A minibinder on the helical surface of WcaF

The surface covered by the binder on the bacterial colanic acid biosynthesis acetyltransferase WcaF is almost entirely helical and mostly hydrophobic. Lysines and a serine lie at one end, aliphatic side chains run through the middle, and aromatic rings gather at the other end.

The target sequence is: MSGQLDLTKSRTKWSKAIIIKRILWGVVWTLFFRPSPRLFFTGWRNFLLRAFGAKIGAGVKISNTVKILYPWNLEMGDGSWIGWDVDVYNYAPVKIGKMSVVSQYSYLCTGTHDYDDPLFPLVFYPITIGDQAWVAAKCFVAPGVTIGDGTIVASGSVVTKDMPEWQICGGNPCKVIKARPPIRQ

The starting binder, 71 residues long, is: SIMSIYRKAMSLVDNVDDLSPEEIREQADEIAEELEEQESFDSPPEAVLAFVIILAIILLEIFVEIEEKNN

Co-folded model of the target and the binder:
Amino acid sequence: MSGQLDLTKSRTKWSKAIIIKRILWGVVWTLFFRPSPRLFFTGWRNFLLRAFGAKIGAGVKISNTVKILYPWNLEMGDGSWIGWDVDVYNYAPVKIGKMSVVSQYSYLCTGTHDYDDPLFPLVFYPITIGDQAWVAAKCFVAPGVTIGDGTIVASGSVVTKDMPEWQICGGNPCKVIKARPPIRQ
Amino acid sequence: SIMSIYRKAMSLVDNVDDLSPEEIREQADEIAEELEEQESFDSPPEAVLAFVIILAIILLEIFVEIEEKNN
């Protein structure tokens, strides 16, 4: 016999520190990050993220329409890119390795619910994207997923489990399709 | 410098759950005084940091006021 959900008793209690930082970042994103011109303002956007605790490497490019929930939970390696309208939903840490690309409209989702618990509580798991990886357009990356170095995730994929390094993956659910050939010298 | 005052403000925010209302007020007042004594700043990054410092002080004061009403 199954138990029952009781959503009326479900509660998430946030610390004052998180509430204040969330408000401060929300204001800064709205007034200074999002309105910045897409071109030529990568340095500006990277500065704003670093001011809020993000670890942003050299030469990082982040579109002005990217949503970052918690900058202090974001790490981006040198030369990495995030395309427009990507949602970095990073209650838990998101790490994007060096020379990696997350293309437009993708969703890096670190949050889910424990649906076996009657209170349906929020739970969070980190996402790691390795070096030289490419998450193509309109992908969903689930909480706790690691995408290995050099791996390509084809457009429109739903990644619900770890992907090994140096593969081409795709689909819903995302699966390994074939080995990625070495990058030409 | 504006950056050092900013770091103090964000450190105060990070510790707010562990501080009494009196401690929060004292540290926020110190940060506000340092900001007032700061020489002019002309760069957009410095202006944004100053704006965030001011907002942080306002938000901290709001939380102090809420906590005192609940006592």

All structures and binding outcomes here come from prediction, not measurement.

The binder lays its first and third helices against this surface. Each trial makes several replacements in the reference, meaning the best design so far, which at first is the starting binder. Replaced residues always belong to the binder.

Trial 1 changes tyrosine 6 to phenylalanine in the first helix and proline 44 to glutamate in the third. Tyr6 rests on target Ala51 and hydrogen bonds to its backbone, while Pro44 lies against target Trp44. Compared with the reference, the variant shows a large loss of predicted affinity. Phe6 still meets Ala51 but has no hydroxyl for the hydrogen bond, and Glu44 only grazes Trp44. Losing the compact proline ring may matter, though the two effects cannot be separated here.

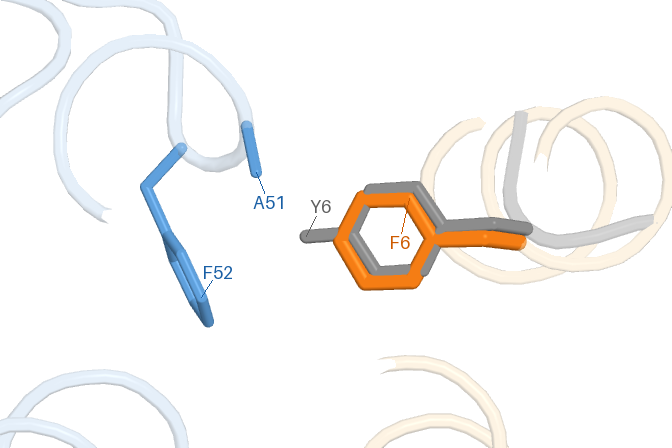
Tyrosine 6 to phenylalanine, with the old side chain gray, the new one orange, and target Ala51 and Phe52 blue. Dashes in these pictures mark polar contacts in a single prediction; only those that persist from model to model count as bonds in the text.

Trial 2 changes tyrosine 6 to leucine and methionine 10 to alanine. Tyr6 holds target Ala51, and Met10, a turn along the helix, reaches target Lys21, Leu24 and Phe52. The model says the pair greatly weakens the interface. Neither new residue keeps a lasting contact, probably because both are too short to span the gap.

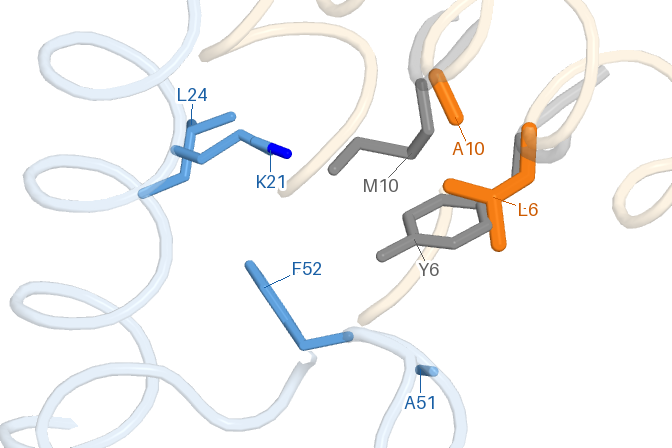
Tyrosine 6 to leucine and methionine 10 to alanine, beside target Lys21, Leu24, Ala51 and Phe52.

Trial 3 changes aspartate 17 to serine and valine 52 to methionine. Asp17, in the first helix, touches target Ser15 and Lys16 and hydrogen bonds to the backbone of Lys16 and Ala17. Val52, in the third, sits against target Leu24 and Phe52. The replacements sharply reduce predicted affinity. Ser17 merely brushes Lys16, and Met52 trades Leu24 for target Val28. A carboxylate suits the exposed backbone amides at the start of a helix, so its removal is a plausible cost.

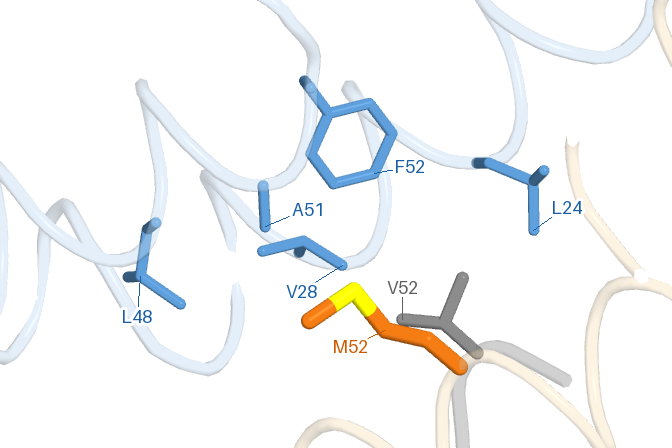
Valine 52 to methionine, among target Leu24, Val28, Leu48, Ala51 and Phe52.

Trial 4 changes aspartate 14 to glutamate, leucine 59 to phenylalanine and leucine 60 to glutamate. Asp14 forms a salt bridge from the first helix to target Lys21. On the third helix, Leu59 nestles among target Ile20, Ile23 and Leu24, and Leu60 skims Ile20. Against the reference, predicted affinity falls steeply. The variant cannot be placed reliably on the target, so crowding by the ring and a charge near Ile20 are only possible explanations.

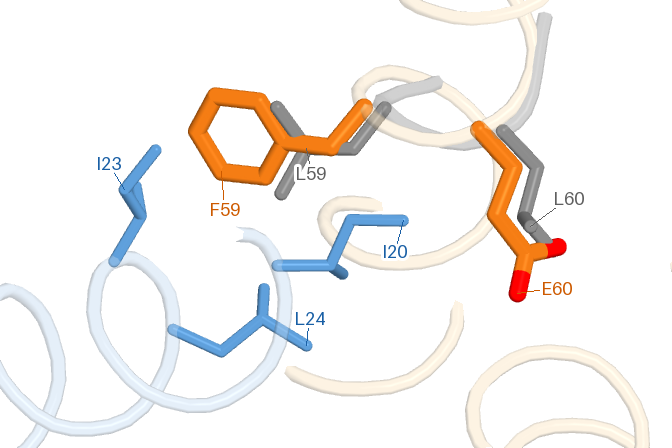
Leucine 59 to phenylalanine and leucine 60 to glutamate, with target Ile20, Ile23 and Leu24.

Trial 5 changes aspartate 14 to glutamate, proline 45 to aspartate and leucine 49 to alanine. Asp14 pairs with target Lys21. Early in the third helix, Pro45 touches target Trp44 and Phe47, and Leu49 also meets Phe47. The modelled interface is much weaker. Glu14 preserves the salt bridge, but Asp45 keeps only Phe47 and Ala49 loses contact, which points to poorer coverage of the aromatic end.

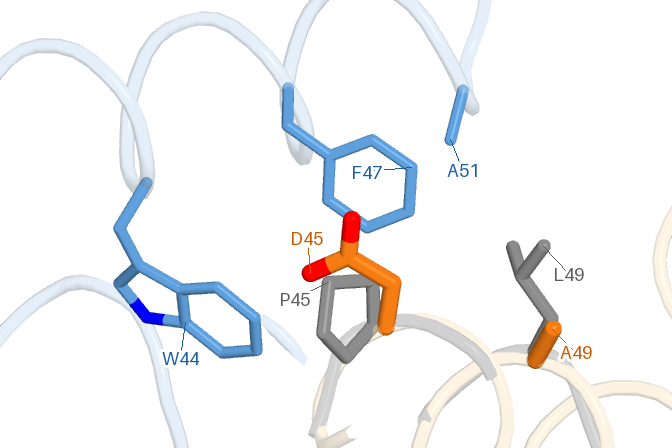
Proline 45 to aspartate and leucine 49 to alanine, near target Trp44, Phe47 and Ala51.

Trial 6 changes tyrosine 6 to phenylalanine and leucine 55 to methionine. Tyr6 bonds to target Ala51, and Leu55, midway along the third helix, covers target Leu24 and Val27. The replacements are roughly neutral for predicted affinity, and the reference stays. Phe6 and Met55 keep the same packing partners, as their similar size and nonpolar character would suggest. The tyrosine's hydrogen bond therefore looks dispensable, which shifts suspicion in trial 1 toward Glu44.

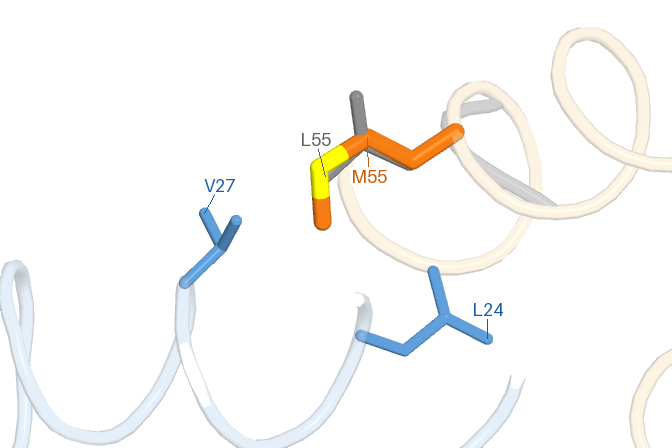
Leucine 55 to methionine, against target Leu24 and Val27.

Trial 7 changes tyrosine 6 to arginine and phenylalanine 51 to threonine. Tyr6 lies on target Ala51, while Phe51 extends from the third helix to target Val27, Leu31 and Phe32. Relative to the reference, this binder shows a large loss of computed affinity. Arg6 retains the backbone hydrogen bond without the packing, and Thr51 makes no stable contact. Binder Val52 and Leu55 also leave target Leu24. Lost hydrophobic burial is the likely cause.

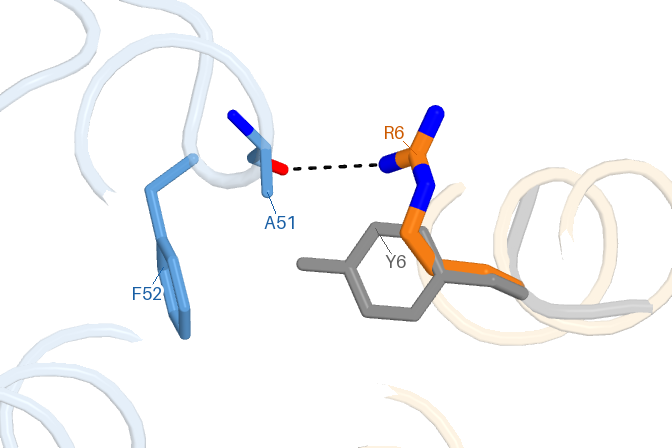
Tyrosine 6 to arginine, beside target Ala51 and Phe52.

Trial 8 changes tyrosine 6 to glutamate and phenylalanine 63 to tyrosine. Tyr6 contacts target Ala51, and Phe63, late in the third helix, spans target Lys16, Ile19 and Ile20. The model predicts a far weaker interface. Glu6 hardly reaches Ala51, and Tyr63 keeps Lys16 but loses the isoleucines. Both replacements bring polarity to nonpolar spots, and either could be responsible.

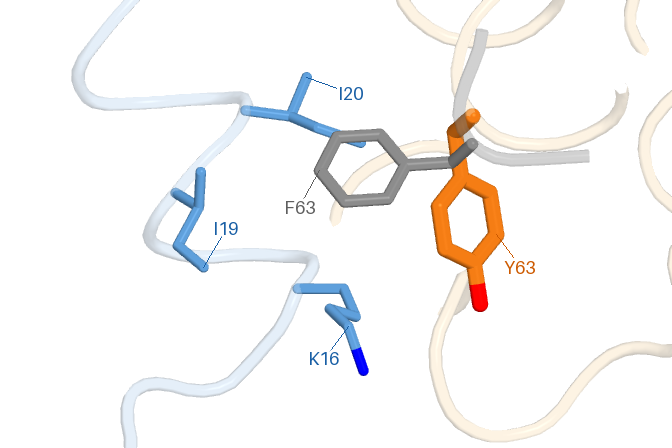
Phenylalanine 63 to tyrosine, with target Lys16, Ile19 and Ile20.

Trial 9 changes aspartate 17 to valine, leucine 59 to phenylalanine and phenylalanine 63 to glutamine. Asp17 bonds to the target backbone at Lys16 and Ala17, while Leu59 and Phe63 cover the patch around target Ile20. The replacements greatly reduce expected affinity. No trustworthy arrangement of the complex emerges. Chemically, valine's side chain cannot accept hydrogen bonds and glutamine is a poor partner for isoleucine, so both may contribute.

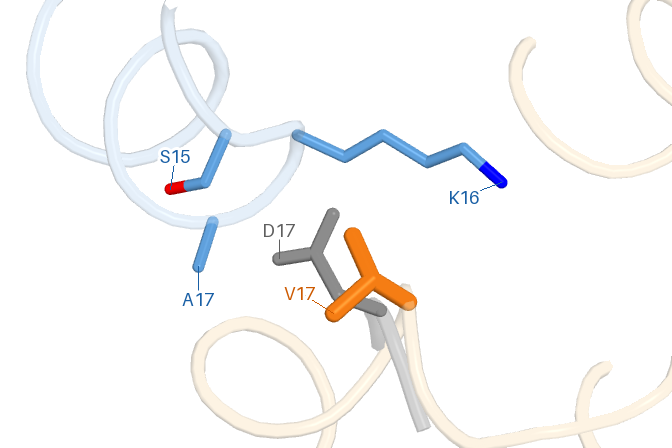
Aspartate 17 to valine, laid onto the reference pose beside target Ser15, Lys16 and Ala17.

Trial 10 changes aspartate 14 to tryptophan and aspartate 17 to tyrosine. These acids engage target Lys21 and the backbone of target Lys16 and Ala17, respectively. Predicted affinity is far below that of the reference. The binder's position becomes uncertain, perhaps because bulky neutral rings cannot stand in for carboxylates at this positively charged end.

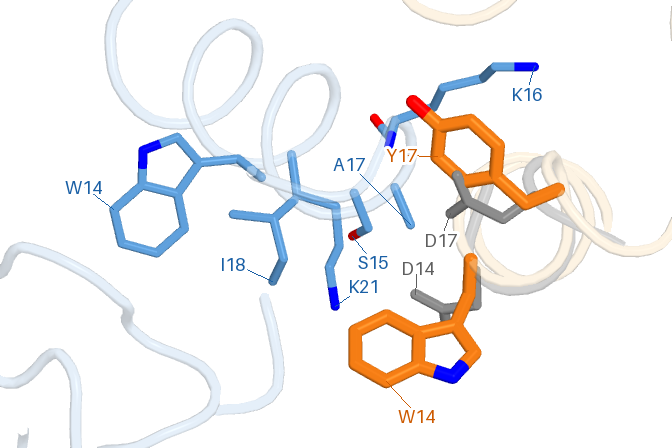
Aspartate 14 to tryptophan and aspartate 17 to tyrosine, laid onto the reference pose near target Ser15, Lys16, Ala17 and Lys21.

Trial 11 changes valine 13 to tryptophan and phenylalanine 51 to valine. Val13, in the first helix, meets target Ile20 and Lys21, and Phe51 covers target Val27, Leu31 and Phe32. In the model, the pair severely weakens the interface. Trp13 additionally reaches target Leu24, but binder Met10 and Val52 lose that residue, and Val51 has no steady partner. The tryptophan may displace its neighbors, while valine, like threonine earlier, seems too small for position 51.

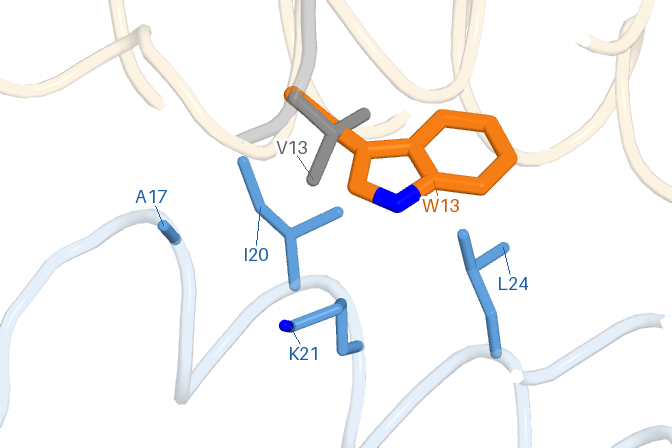
Valine 13 to tryptophan, among target Ala17, Ile20, Lys21 and Leu24.

Trial 12 changes glutamate 33 to lysine and glutamate 67 to aspartate. Glu33, in the second helix, has no regular target contact, and Glu67, near the end of the third, forms a salt bridge with target Lys16. The replacements enhance predicted affinity, and both enter the new reference. Asp67 keeps the bridge, Lys33 stays off the interface, and binder Ala56 now meets target Leu24. A shorter, less flexible acid or a more positive second helix might help, but the contacts do not settle why.

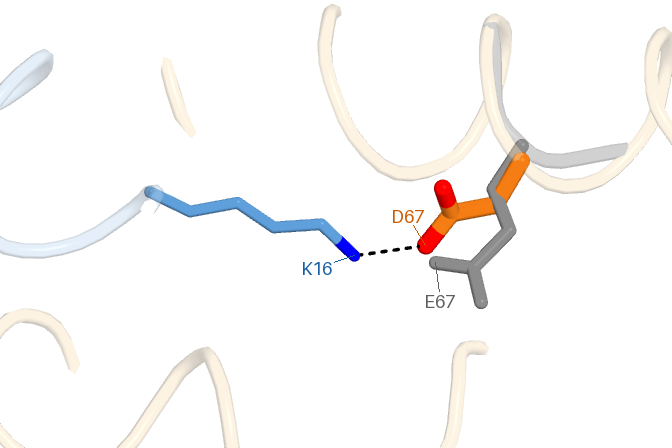
Glutamate 67 to aspartate, next to target Lys16.

Trial 13 changes aspartate 17 to arginine, leucine 55 to alanine and phenylalanine 63 to glutamine. On the target, Asp17 engages the backbone of Lys16 and Ala17, Leu55 covers Leu24 and Val27, and Phe63 covers Lys16, Ile19 and Ile20. Compared with the new reference, the variant loses a great deal of predicted affinity. It has no dependable docked position. A positive charge near target lysines and less hydrophobic surface are both plausible penalties.

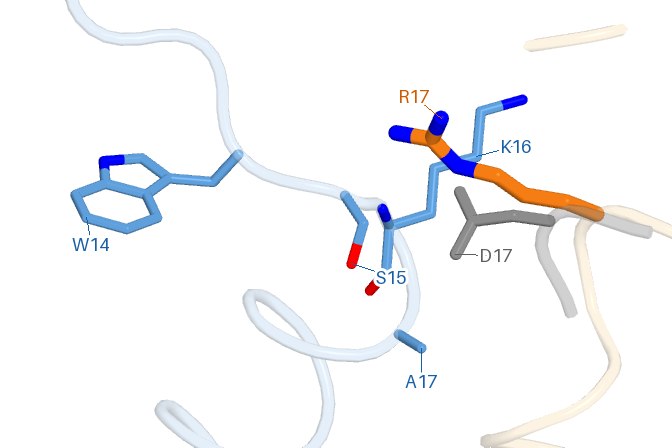
Aspartate 17 to arginine, with target Trp14, Ser15, Lys16 and Ala17.

Trial 14 changes valine 13 to alanine and leucine 49 to phenylalanine. Val13 leans on target Ile20 and Lys21, and Leu49 on target Phe47. The model says the interface weakens greatly. Phe49 keeps Phe47 and adds target Ala51, whereas Ala13 only skims target Ala17 and Ile20. A gap at position 13 is the simplest reading, although the new ring may carry its own cost.

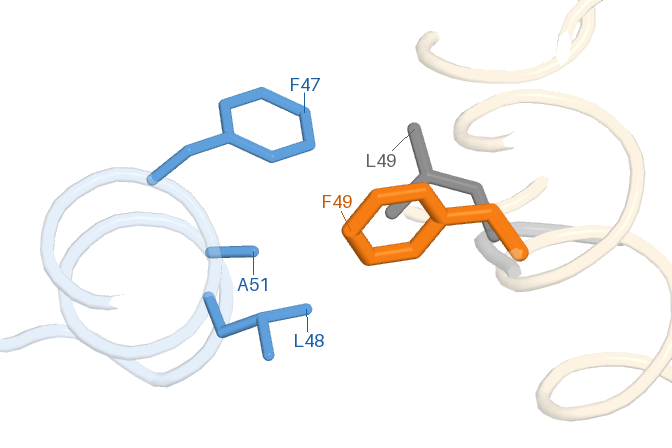
Leucine 49 to phenylalanine, beside target Phe47, Leu48 and Ala51.

Trial 15 changes proline 44 to tyrosine and valine 52 to isoleucine. In this reference Pro44 just brushes target Trp44, and Val52 contacts target Leu24 and Phe52. The replacements reduce predicted affinity, though less severely than the earlier losses. Tyr44 lies against target Phe32 and Trp44, while Ile52 exchanges Leu24 for target Val28, as methionine did. Larger residues at 52 may sit less well, and added aromatic contact does not guarantee a gain.

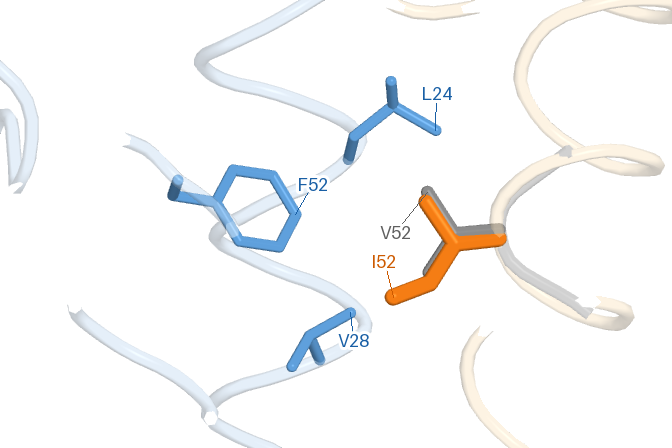
Valine 52 to isoleucine, with target Leu24, Val28 and Phe52.

Trial 16 changes aspartate 14 to glutamate, valine 52 to alanine and leucine 55 to glutamate. Asp14 pairs with target Lys21, while Val52 and Leu55 share target Leu24 and reach Phe52 and Val27, respectively. Against the reference, computed affinity drops heavily. The salt bridge survives, but Ala52 scarcely meets Leu24, Glu55 loses Val27, and binder Leu59 comes away from Leu24. The hydrophobic center probably tolerates a cavity or a buried charge poorly.

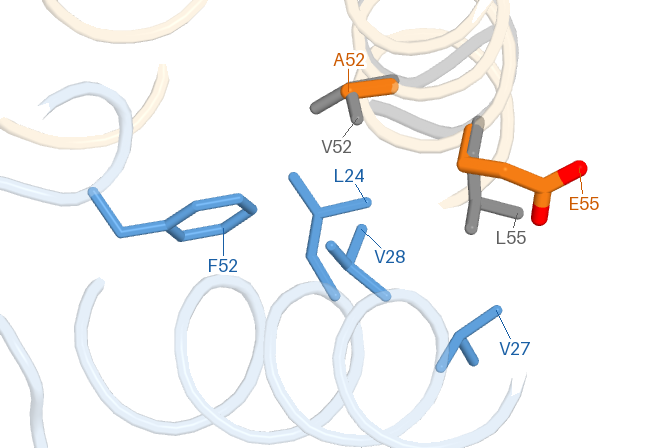
Valine 52 to alanine and leucine 55 to glutamate, facing target Leu24, Val27, Val28 and Phe52.

Trial 17 changes aspartate 17 to glutamate, phenylalanine 51 to tyrosine and leucine 59 to valine. On the target, Asp17 bonds to Lys16 and Ala17, Phe51 covers Val27, Leu31 and Phe32, and Leu59 covers Ile20, Ile23 and Leu24. The modelled interface is far weaker. Glu17 loses the bond to Ala17, Tyr51 loses Val27, and Val59 loses Leu24. Each replacement is conservative, but their small mismatches appear to add up.

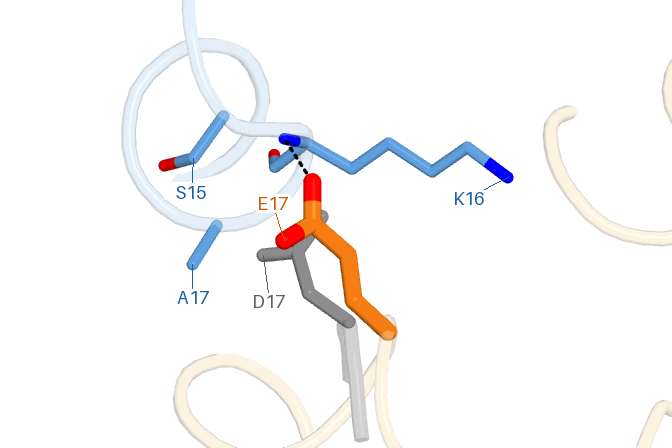
Aspartate 17 to glutamate, beside target Ser15, Lys16 and Ala17.

Trial 18 changes glutamine 27 to leucine, alanine 28 to arginine and proline 45 to glutamate. The first two sit in the second helix without steady target contacts, and Pro45 touches target Trp44 and Phe47. The replacements enhance predicted affinity, and all three are kept. Leu27 and Arg28 remain off the interface. Glu45 holds both rings, which aspartate did not in trial 5, perhaps thanks to its extra methylene. Binder Pro44 settles back onto Trp44, while Ala56 leaves target Leu24. These modest shifts do not explain the gain or single out one replacement.

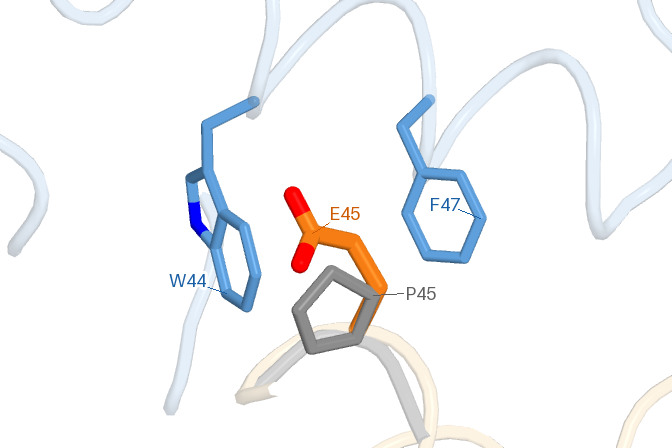
Proline 45 to glutamate, against target Trp44 and Phe47.

The best design is the product of trial 18. It carries Leu27, Arg28, Lys33, Glu45 and Asp67, has a confidently modelled interface, and is predicted to bind far better than the starting binder.

Its sequence is: SIMSIYRKAMSLVDNVDDLSPEEIRELRDEIAKELEEQESFDSPEEAVLAFVIILAIILLEIFVEIDEKNN

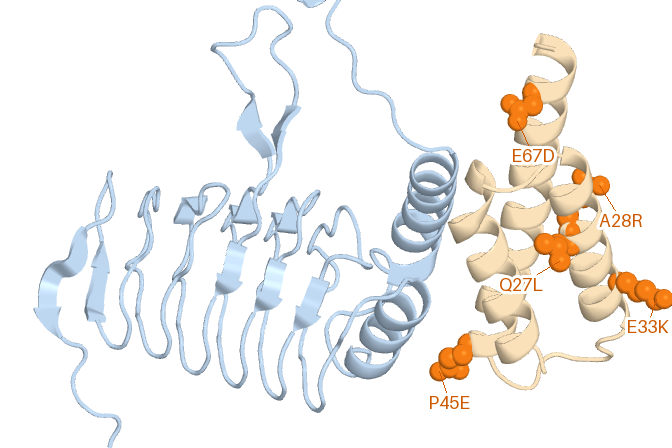
The whole final complex, with the target pale blue, the binder pale orange, and side chains that differ from the start as orange spheres.

For this target, the predictions favor a closely fitted hydrophobic face. On the binder's third helix, that means phenylalanine at 51 and 63, valine at 52, leucine at 49 and 59, and leucine or methionine at 55. The first helix completes the face with tyrosine or phenylalanine at 6, a long nonpolar methionine at 10 and a compact valine at 13. Binder Pro44 and a proline or glutamate at 45 suit the target's aromatic end. Binder Val16 and Val48 also make contact but are untested.

At the polar end, the predictions favor acids on the binder: Asp17 for the backbone of target Lys16 and Ala17, Asp14 for target Lys21, and aspartate or glutamate at 67 for target Lys16. They disfavor designs that shrink the central hydrophobic residues, make them polar, or exchange the aspartates for bulky side chains. Because every trial combines replacements, these preferences are inferences. Both predicted gains preserve the existing contacts while changing the rim of the interface and the second helix.